# Tuning a Minibinder Against a DksA/TraR Zinc Finger Protein

The target is a DksA/TraR C4-type zinc finger domain-containing protein from Cystobacterineae. Its site is mostly helical and rich in arginine, with a histidine, several acidic residues and some hydrophobic side chains.

Target sequence: MNMELLAREAQEALRQRSHRLRARASSGVEGLSFTQAEEQELRDIEDALARIAHGEFGRCARCGGAMGRHRLRAVPEARHCLTCAALAR

Starting minibinder, 64 residues: SSEAIRQRLKELLEKNRPTIERMIADPETSKEDRALLERVRDSDFETEEDAREGIDILKVVLGI

The two are predicted to dock like this:
Amino acid sequence: MNMELLAREAQEALRQRSHRLRARASSGVEGLSFTQAEEQELRDIEDALARIAHGEFGRCARCGGAMGRHRLRAVPEARHCLTCAALAR
Amino acid sequence: SSEAIRQRLKELLEKNRPTIERMIADPETSKEDRALLERVRDSDFETEEDAREGIDILKVVLGI
């Protein structure tokens, strides 16, 4: 797995999602306003960007194991591997 | 080996295609589950490692 390329792709995708969320919120009549779900998504995005910056991208926060590349591409903000995330359900 | 695992993934996708498409369209499906299902439906899983991951995604998300 080319972790450097995957992290760069995730960083770009996360930045674009943050931008779209902020653009939507700023177009409202009342000015910048985030729903509770949007606030959580922005926090998750910011946390994932921090993990990329610190070289921690692709590692499960619970078990320390490597996360699968298809999970990382689908859910770049994920903190846990598929198995650990399934256990929390 | 590798061919058997890729074939198993193809069989799971074919068998479960109606459920996969229904869940992708369902607004109650979580954003994460929808993204995972879309990726498994739309991507090529050419290596054994990728195919094993695809199978694991289907098992977790579909509960099989």
């Amino acid at each position: 797995m080319n972790m450097e390329l995957l992290a760069r792709e995730a960083q770009e995708a996360l930045r674009q999602r943050s931008h779209r969320l902020r653009a939507r919120a700023s177009s409202g009549v009342e000015g910048l306003s985030f729903t509770q779900a949007e606030e959580q998504e922005l926090r998750d995005i910011e946390d994932a960007l921090a993990r990329i910056a610190h070289g921690e991208f692709g590692r499960c926060a619970r078990c320390g194991g490597a996360m699968g590349r298809h999970r990382l591409r689908a859910v770049p903000e994920a903190r846990h591997c598929l198995t650990c995330a399934a256990l929390a359900r | 080996s590798s061919e058997a695992i890729r074939q198993r993934l193809k069989e799971l996708l074919e068998k479960n295609r109606p459920t996969i498409e229904r869940m992708i369209a369902d607004p109650e499906t979580s954003k994460e589950d929808r993204a995972l299902l879309e990726r498994v439906r739309d991507s090529d899983f050419e290596t054994e490692e990728d195919a094993r991951e695809g199978i694991d995604i289907l098992k977790v998300v579909l509960g099989i």

All structures and changes in binding described here are computed predictions rather than measurements. Each step mutates the running best binder and is compared with it, and only improvements are carried forward.

## Helices 1 and 3 and the loop

What happens with histidine in place of Leu9, a helix 1 residue with no lasting target contact?

Predicted binding is improved, and His9 joins the running best. The histidine makes no stable target contact either, so the contacts do not explain the gain.

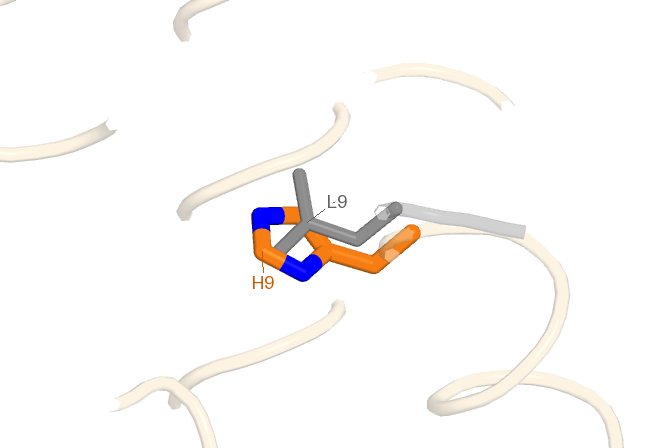
Histidine in place of Leu9, with the old side chain gray and the new one orange; target residues, blue in close-ups, are too distant to appear here. Throughout, dashed lines are the polar contacts of just the one model drawn; a bond that most other predictions lack is treated as absent in the text.

How does the binder fare with valine in place of Ile57, which rests against the target's Leu82 from helix 3?

Predicted binding is much weaker. Valine still meets Leu82, so no lost contact accounts for the drop. Being one carbon smaller, it may fill the space less snugly.

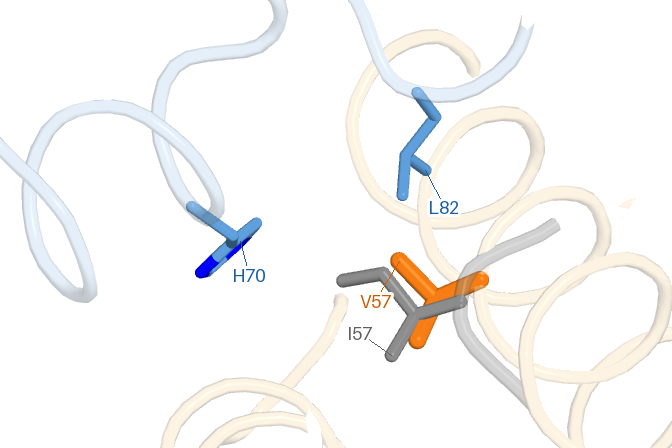
Valine in place of Ile57, with target His70 and Leu82.

The binder's loop residue Phe45 lies against the target's His70. What does methionine in place of Phe45 do?

The mutation is predicted to be about neutral and is not kept. Methionine also lies against His70, suggesting that either hydrophobic side chain can serve in this design.

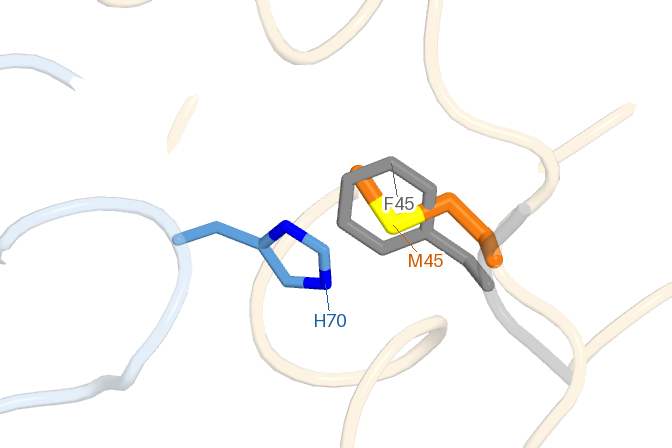
Methionine in place of Phe45, with target His70.

## Helix 2 and the charged contacts

The binder's Glu32 forms a salt bridge with target Arg71 and touches Val75, while its Leu36 contacts target Arg71 and Ala74. What follows from tryptophan in place of Glu32 together with valine in place of Leu36?

Predicted binding is essentially unchanged, and neither mutation is kept. Trp32 retains only the Val75 contact, and Val36 just grazes Arg71 and Ala74. The salt bridge from binder Lys31 to target Glu41 also disappears. The large tryptophan surface may offset these losses, but the two mutations cannot be judged separately.

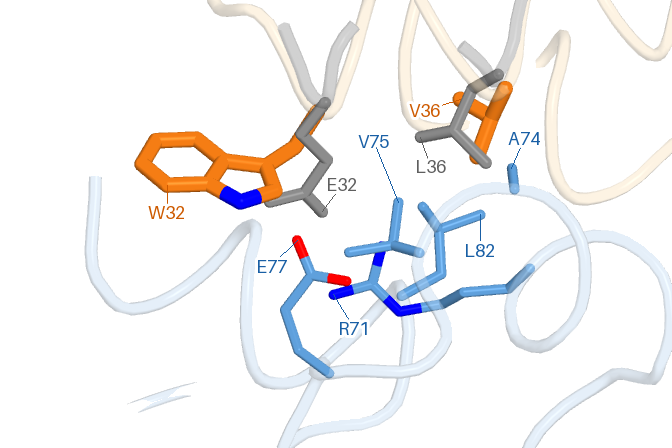
Tryptophan in place of Glu32 and valine in place of Leu36, with target Arg71, Ala74 and Val75.

What about arginine in place of Lys31, the helix 2 residue that pairs with the target's Glu41?

This variant outperforms the running best in silico and replaces it. Arg31 bridges to both Glu41 and Glu77 on the target, and binder Arg39 picks up contact with target Ala74. Arginine's broad charged group probably serves two carboxylates better than lysine can, outweighing its closeness to the target's positive Arg17.

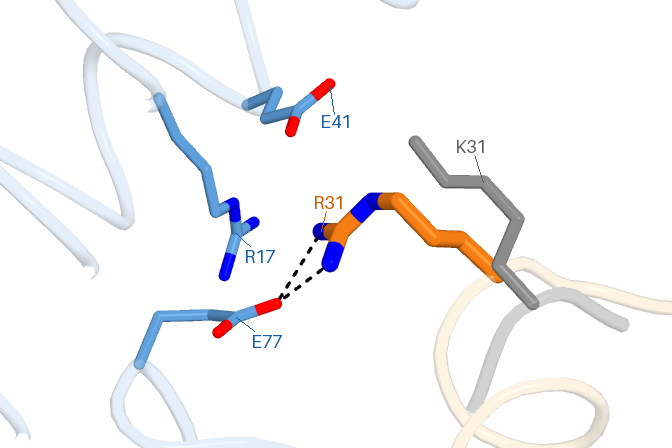
Arginine in place of Lys31, with target Arg17, Glu41 and Glu77.

On helix 3, the binder's Glu53 sits against target Gly68 and His70 and hydrogen-bonds to the backbone of Arg69, His70 and Arg71. What is the effect of alanine in place of both Glu53 and Glu32, the partner of target Arg71 and Val75?

Predicted binding is reduced. Ala32 keeps the Val75 contact without the salt bridge, Ala53 only brushes His70, and binder Ile57 leaves target Leu82. The missing polar contacts are the likely cause, though each mutation's share is unknown.

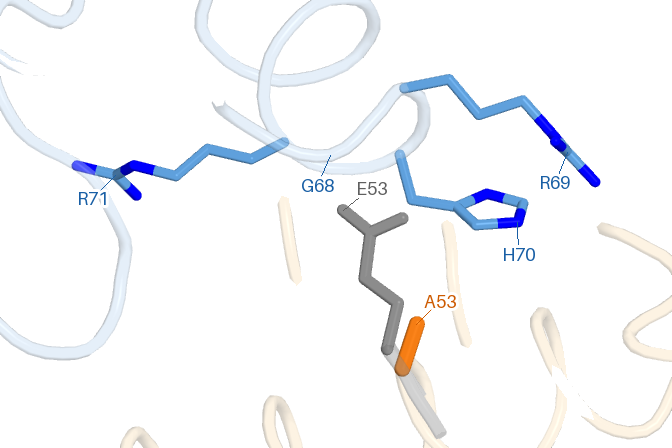
Alanine in place of Glu53, with target Gly68, Arg69, His70 and Arg71.

The binder's Asp33 makes a salt bridge with target Arg89. How does glutamine in place of Asp33 compare?

It is predicted to be deleterious. Gln33 finds no lasting partner on the target, which suggests that the negative charge is what holds Arg89.

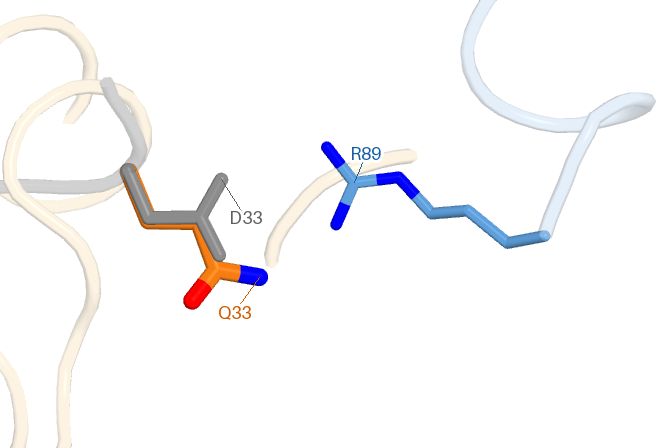
Glutamine in place of Asp33, with target Arg89.

In the running best, Glu32 engages target Arg71 and Val75, and Leu36 nestles among target Arg71, Ala74 and Val75. What comes of aspartate in place of Glu32 with alanine in place of Leu36?

Predicted binding is far weaker. Asp32 keeps the Arg71 salt bridge but misses Val75, and Ala36 has no persistent target contact. Lost packing is the probable reason, although this step isolates neither mutation.

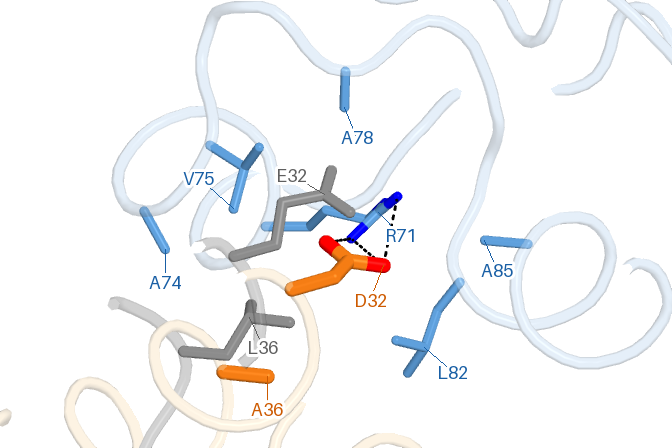
Aspartate in place of Glu32 and alanine in place of Leu36, with target Arg71, Ala74 and Val75.

## Around the target's His70

The binder's Arg39 and Asp50 both lie against target His70 and hydrogen-bond to it. Arg39 also touches target Arg73 and Ala74, while Asp50 forms a salt bridge with target Arg69. What happens with alanine in place of Arg39 and phenylalanine in place of Asp50?

The pair underperforms by a wide margin in silico. Ala39 only skims Ala74, and Phe50 contacts target Met1 and His70, leaving both hydrogen bonds and the salt bridge broken. Binder Leu36 and Ile57 also lose target Ala74 and Leu82, respectively. Hydrophobic contact apparently cannot replace this polar network.

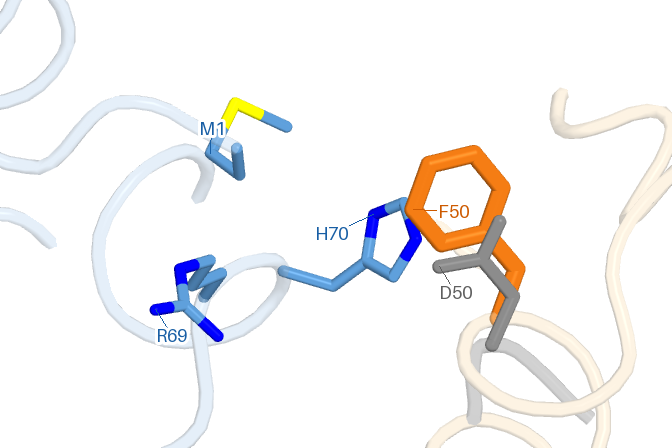
Phenylalanine in place of Asp50, with target Met1, Arg69 and His70.

What does tryptophan in place of Glu53 do, given that the glutamate hydrogen-bonds to the target backbone from Arg69 to Arg71?

Predicted binding is sharply reduced. Trp53 spreads over target Met67, Gly68, His70 and Leu82 but makes none of those hydrogen bonds, and binder Leu36 loses target Arg71 and Ala74. The ring cannot accept hydrogen bonds as a carboxylate does, and its bulk may disturb nearby packing.

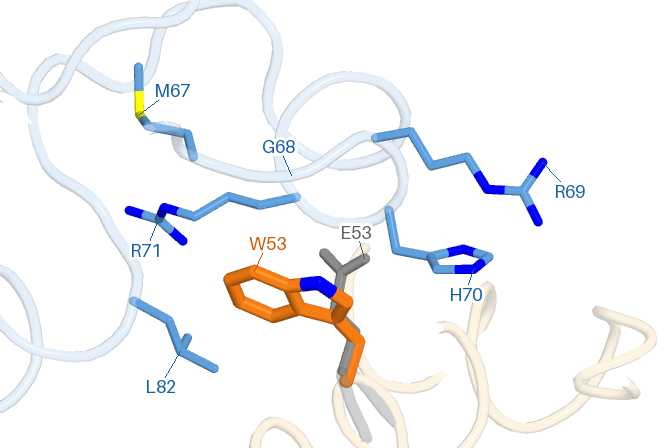
Tryptophan in place of Glu53, with target Met67 through Arg71 and Leu82.

The binder's Arg39 hydrogen-bonds to target His70 and sits near the like charge of target Arg73. How does leucine in place of Arg39 fare?

The mutation is predicted to be strongly deleterious. Leu39 touches target His70 and Ala74 without a hydrogen bond. Binder Ala35 and Leu36 both lose Ala74, and binder Glu53 loses its bond to the target's Arg69 backbone. Removing the repulsion seems not to repay the loss of reach and hydrogen bonding.

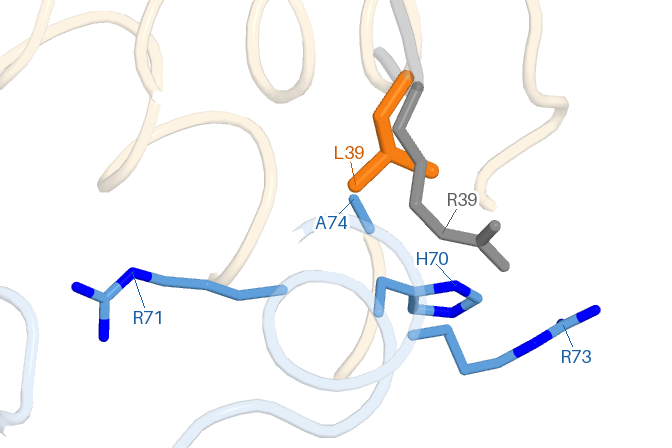
Leucine in place of Arg39, with target His70, Arg71, Arg73 and Ala74.

## The target's acidic patch and backbone

The binder's Arg31 bridges target Glu41 and Glu77, close to Arg17. What is the result of proline in place of Arg31?

Predicted binding is weaker. Pro31 has no stable target contact, and binder Arg39 slips off target Ala74. The lost salt bridges probably explain this, and proline may also disturb helix 2.

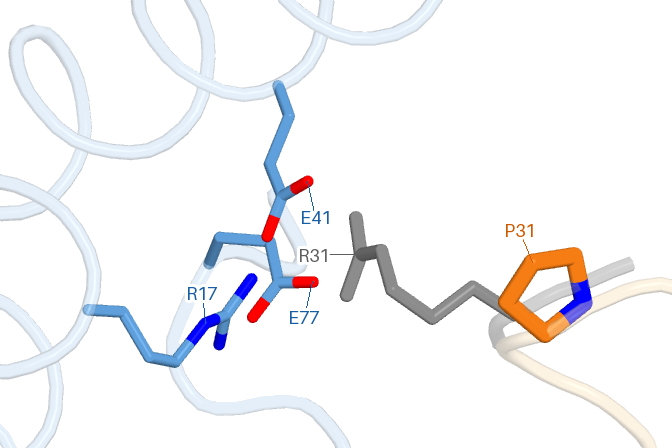
Proline in place of Arg31, with target Arg17, Glu41 and Glu77.

And glutamine in place of Glu53, the binder's link to the backbone of target Arg69, His70 and Arg71?

Predicted binding is greatly reduced. Gln53 still touches target Gly68 and His70 and bonds to the Arg69 and His70 backbone, but both it and binder Leu36 lose Arg71. A charged carboxylate probably suits these backbone NH groups best, since every replacement underperforms in silico. The contacts do not explain why the earlier alanine pair costs less.

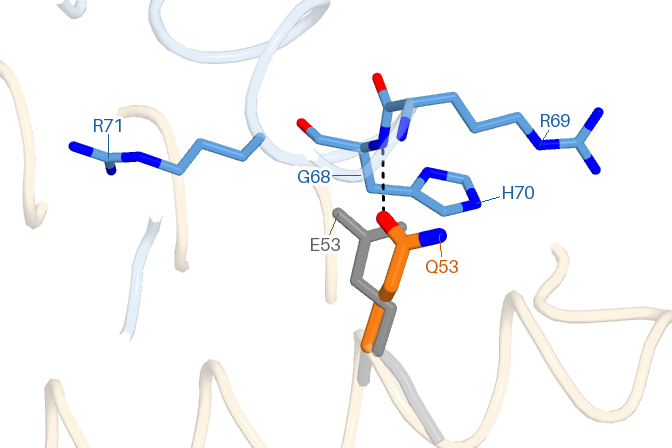
Glutamine in place of Glu53, with target Gly68, Arg69, His70 and Arg71.

## The binder's loop and its flanking helices

The binder's Arg39 contacts target His70, Arg73 and Ala74, while its Asp56 only grazes target Leu82. What follows from tyrosine in place of Arg39 with alanine in place of Asp56?

Predicted binding is stronger, and both mutations enter the running best. Tyr39 keeps arginine's partners and the His70 hydrogen bond, and Ala56 still hardly reaches Leu82. Binder Arg31 gains a salt bridge to target Asp44, although binder Ala35 and Leu36 lose Ala74, and Leu36 also loses target Arg71. Tyrosine plausibly removes the repulsion with Arg73 while supplying the hydrogen bond that leucine lacks, but Ala56 may contribute too, perhaps by stabilizing its helix.

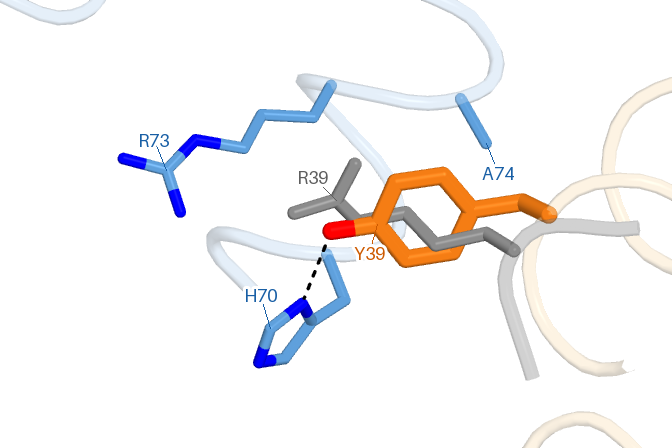
Tyrosine in place of Arg39, with target His70, Arg73 and Ala74.

The binder's own Asp44 lies in the loop, without lasting target contact. What happens with proline in place of Asp44?

The variant underperforms in silico. Pro44 likewise stays off the target, and binder Leu36 regains target Arg71, so the contacts do not explain the decline. Proline may restrict the loop unfavorably.

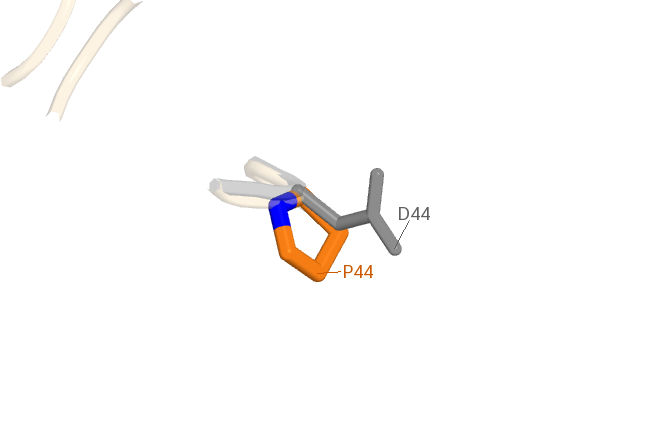
Proline in place of binder Asp44, with no target residue near enough to draw.

The binder's Ser2 has no persistent target contact, and its Phe45 rests on target His70. How do alanine in place of Ser2 and methionine in place of Phe45 fare together?

Predicted binding is reduced. Ala2 stays clear of the target and Met45 still meets His70, leaving no evident cause in the contacts. Methionine alone is about neutral in the earlier step, so either Ala2 or the since-altered binder may make the difference.

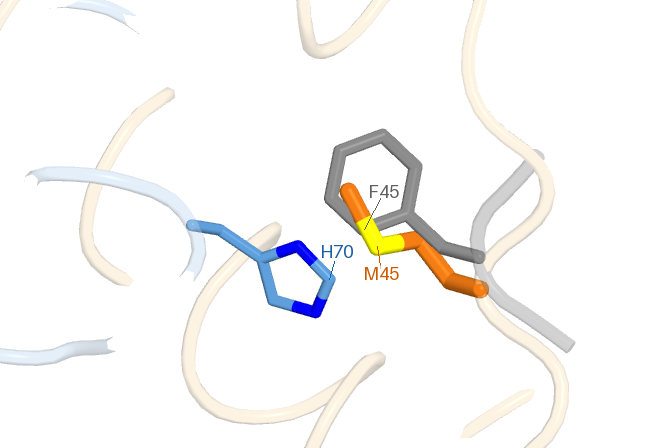
Methionine in place of Phe45, with target His70.

## The whole interface

The overall best design carries His9, Arg31, Tyr39 and Ala56, and its predicted binding is far stronger than the starting design's.

Final sequence: SSEAIRQRHKELLEKNRPTIERMIADPETSREDRALLEYVRDSDFETEEDAREGIAILKVVLGI

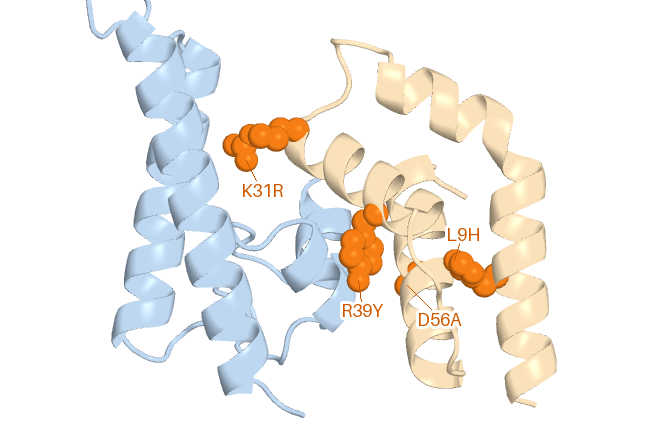
The final complex, with the target pale blue, the binder pale orange and side chains that differ from the start as orange spheres.

The predictions favor a binder that surrounds the target's His70. Glutamate at binder position 53 holds the target backbone, aspartate at 50 engages target Arg69 and His70, and a hydrophobic residue at 45 rests on the histidine. Position 39 appears to need a long side chain that hydrogen-bonds to His70, with tyrosine doing best, though only tested alongside alanine at 56.

Around this center, the predictions favor matched charges: arginine at binder position 31 for the target's acidic patch, and aspartate at 33 for target Arg89. They also favor enough bulk across binder positions 32 and 36 to cover target Val75, isoleucine over valine at 57 and, for unclear reasons, histidine at 9. The binder's Val60 contacts target Leu82, Ala86 and Arg89 but is untested. The changes to avoid, by prediction, are removing the carboxylate at 33 or 53, trading the hydrogen bonds to His70 for hydrophobic contact, shortening 32 and 36 together, and placing proline at 31 or 44.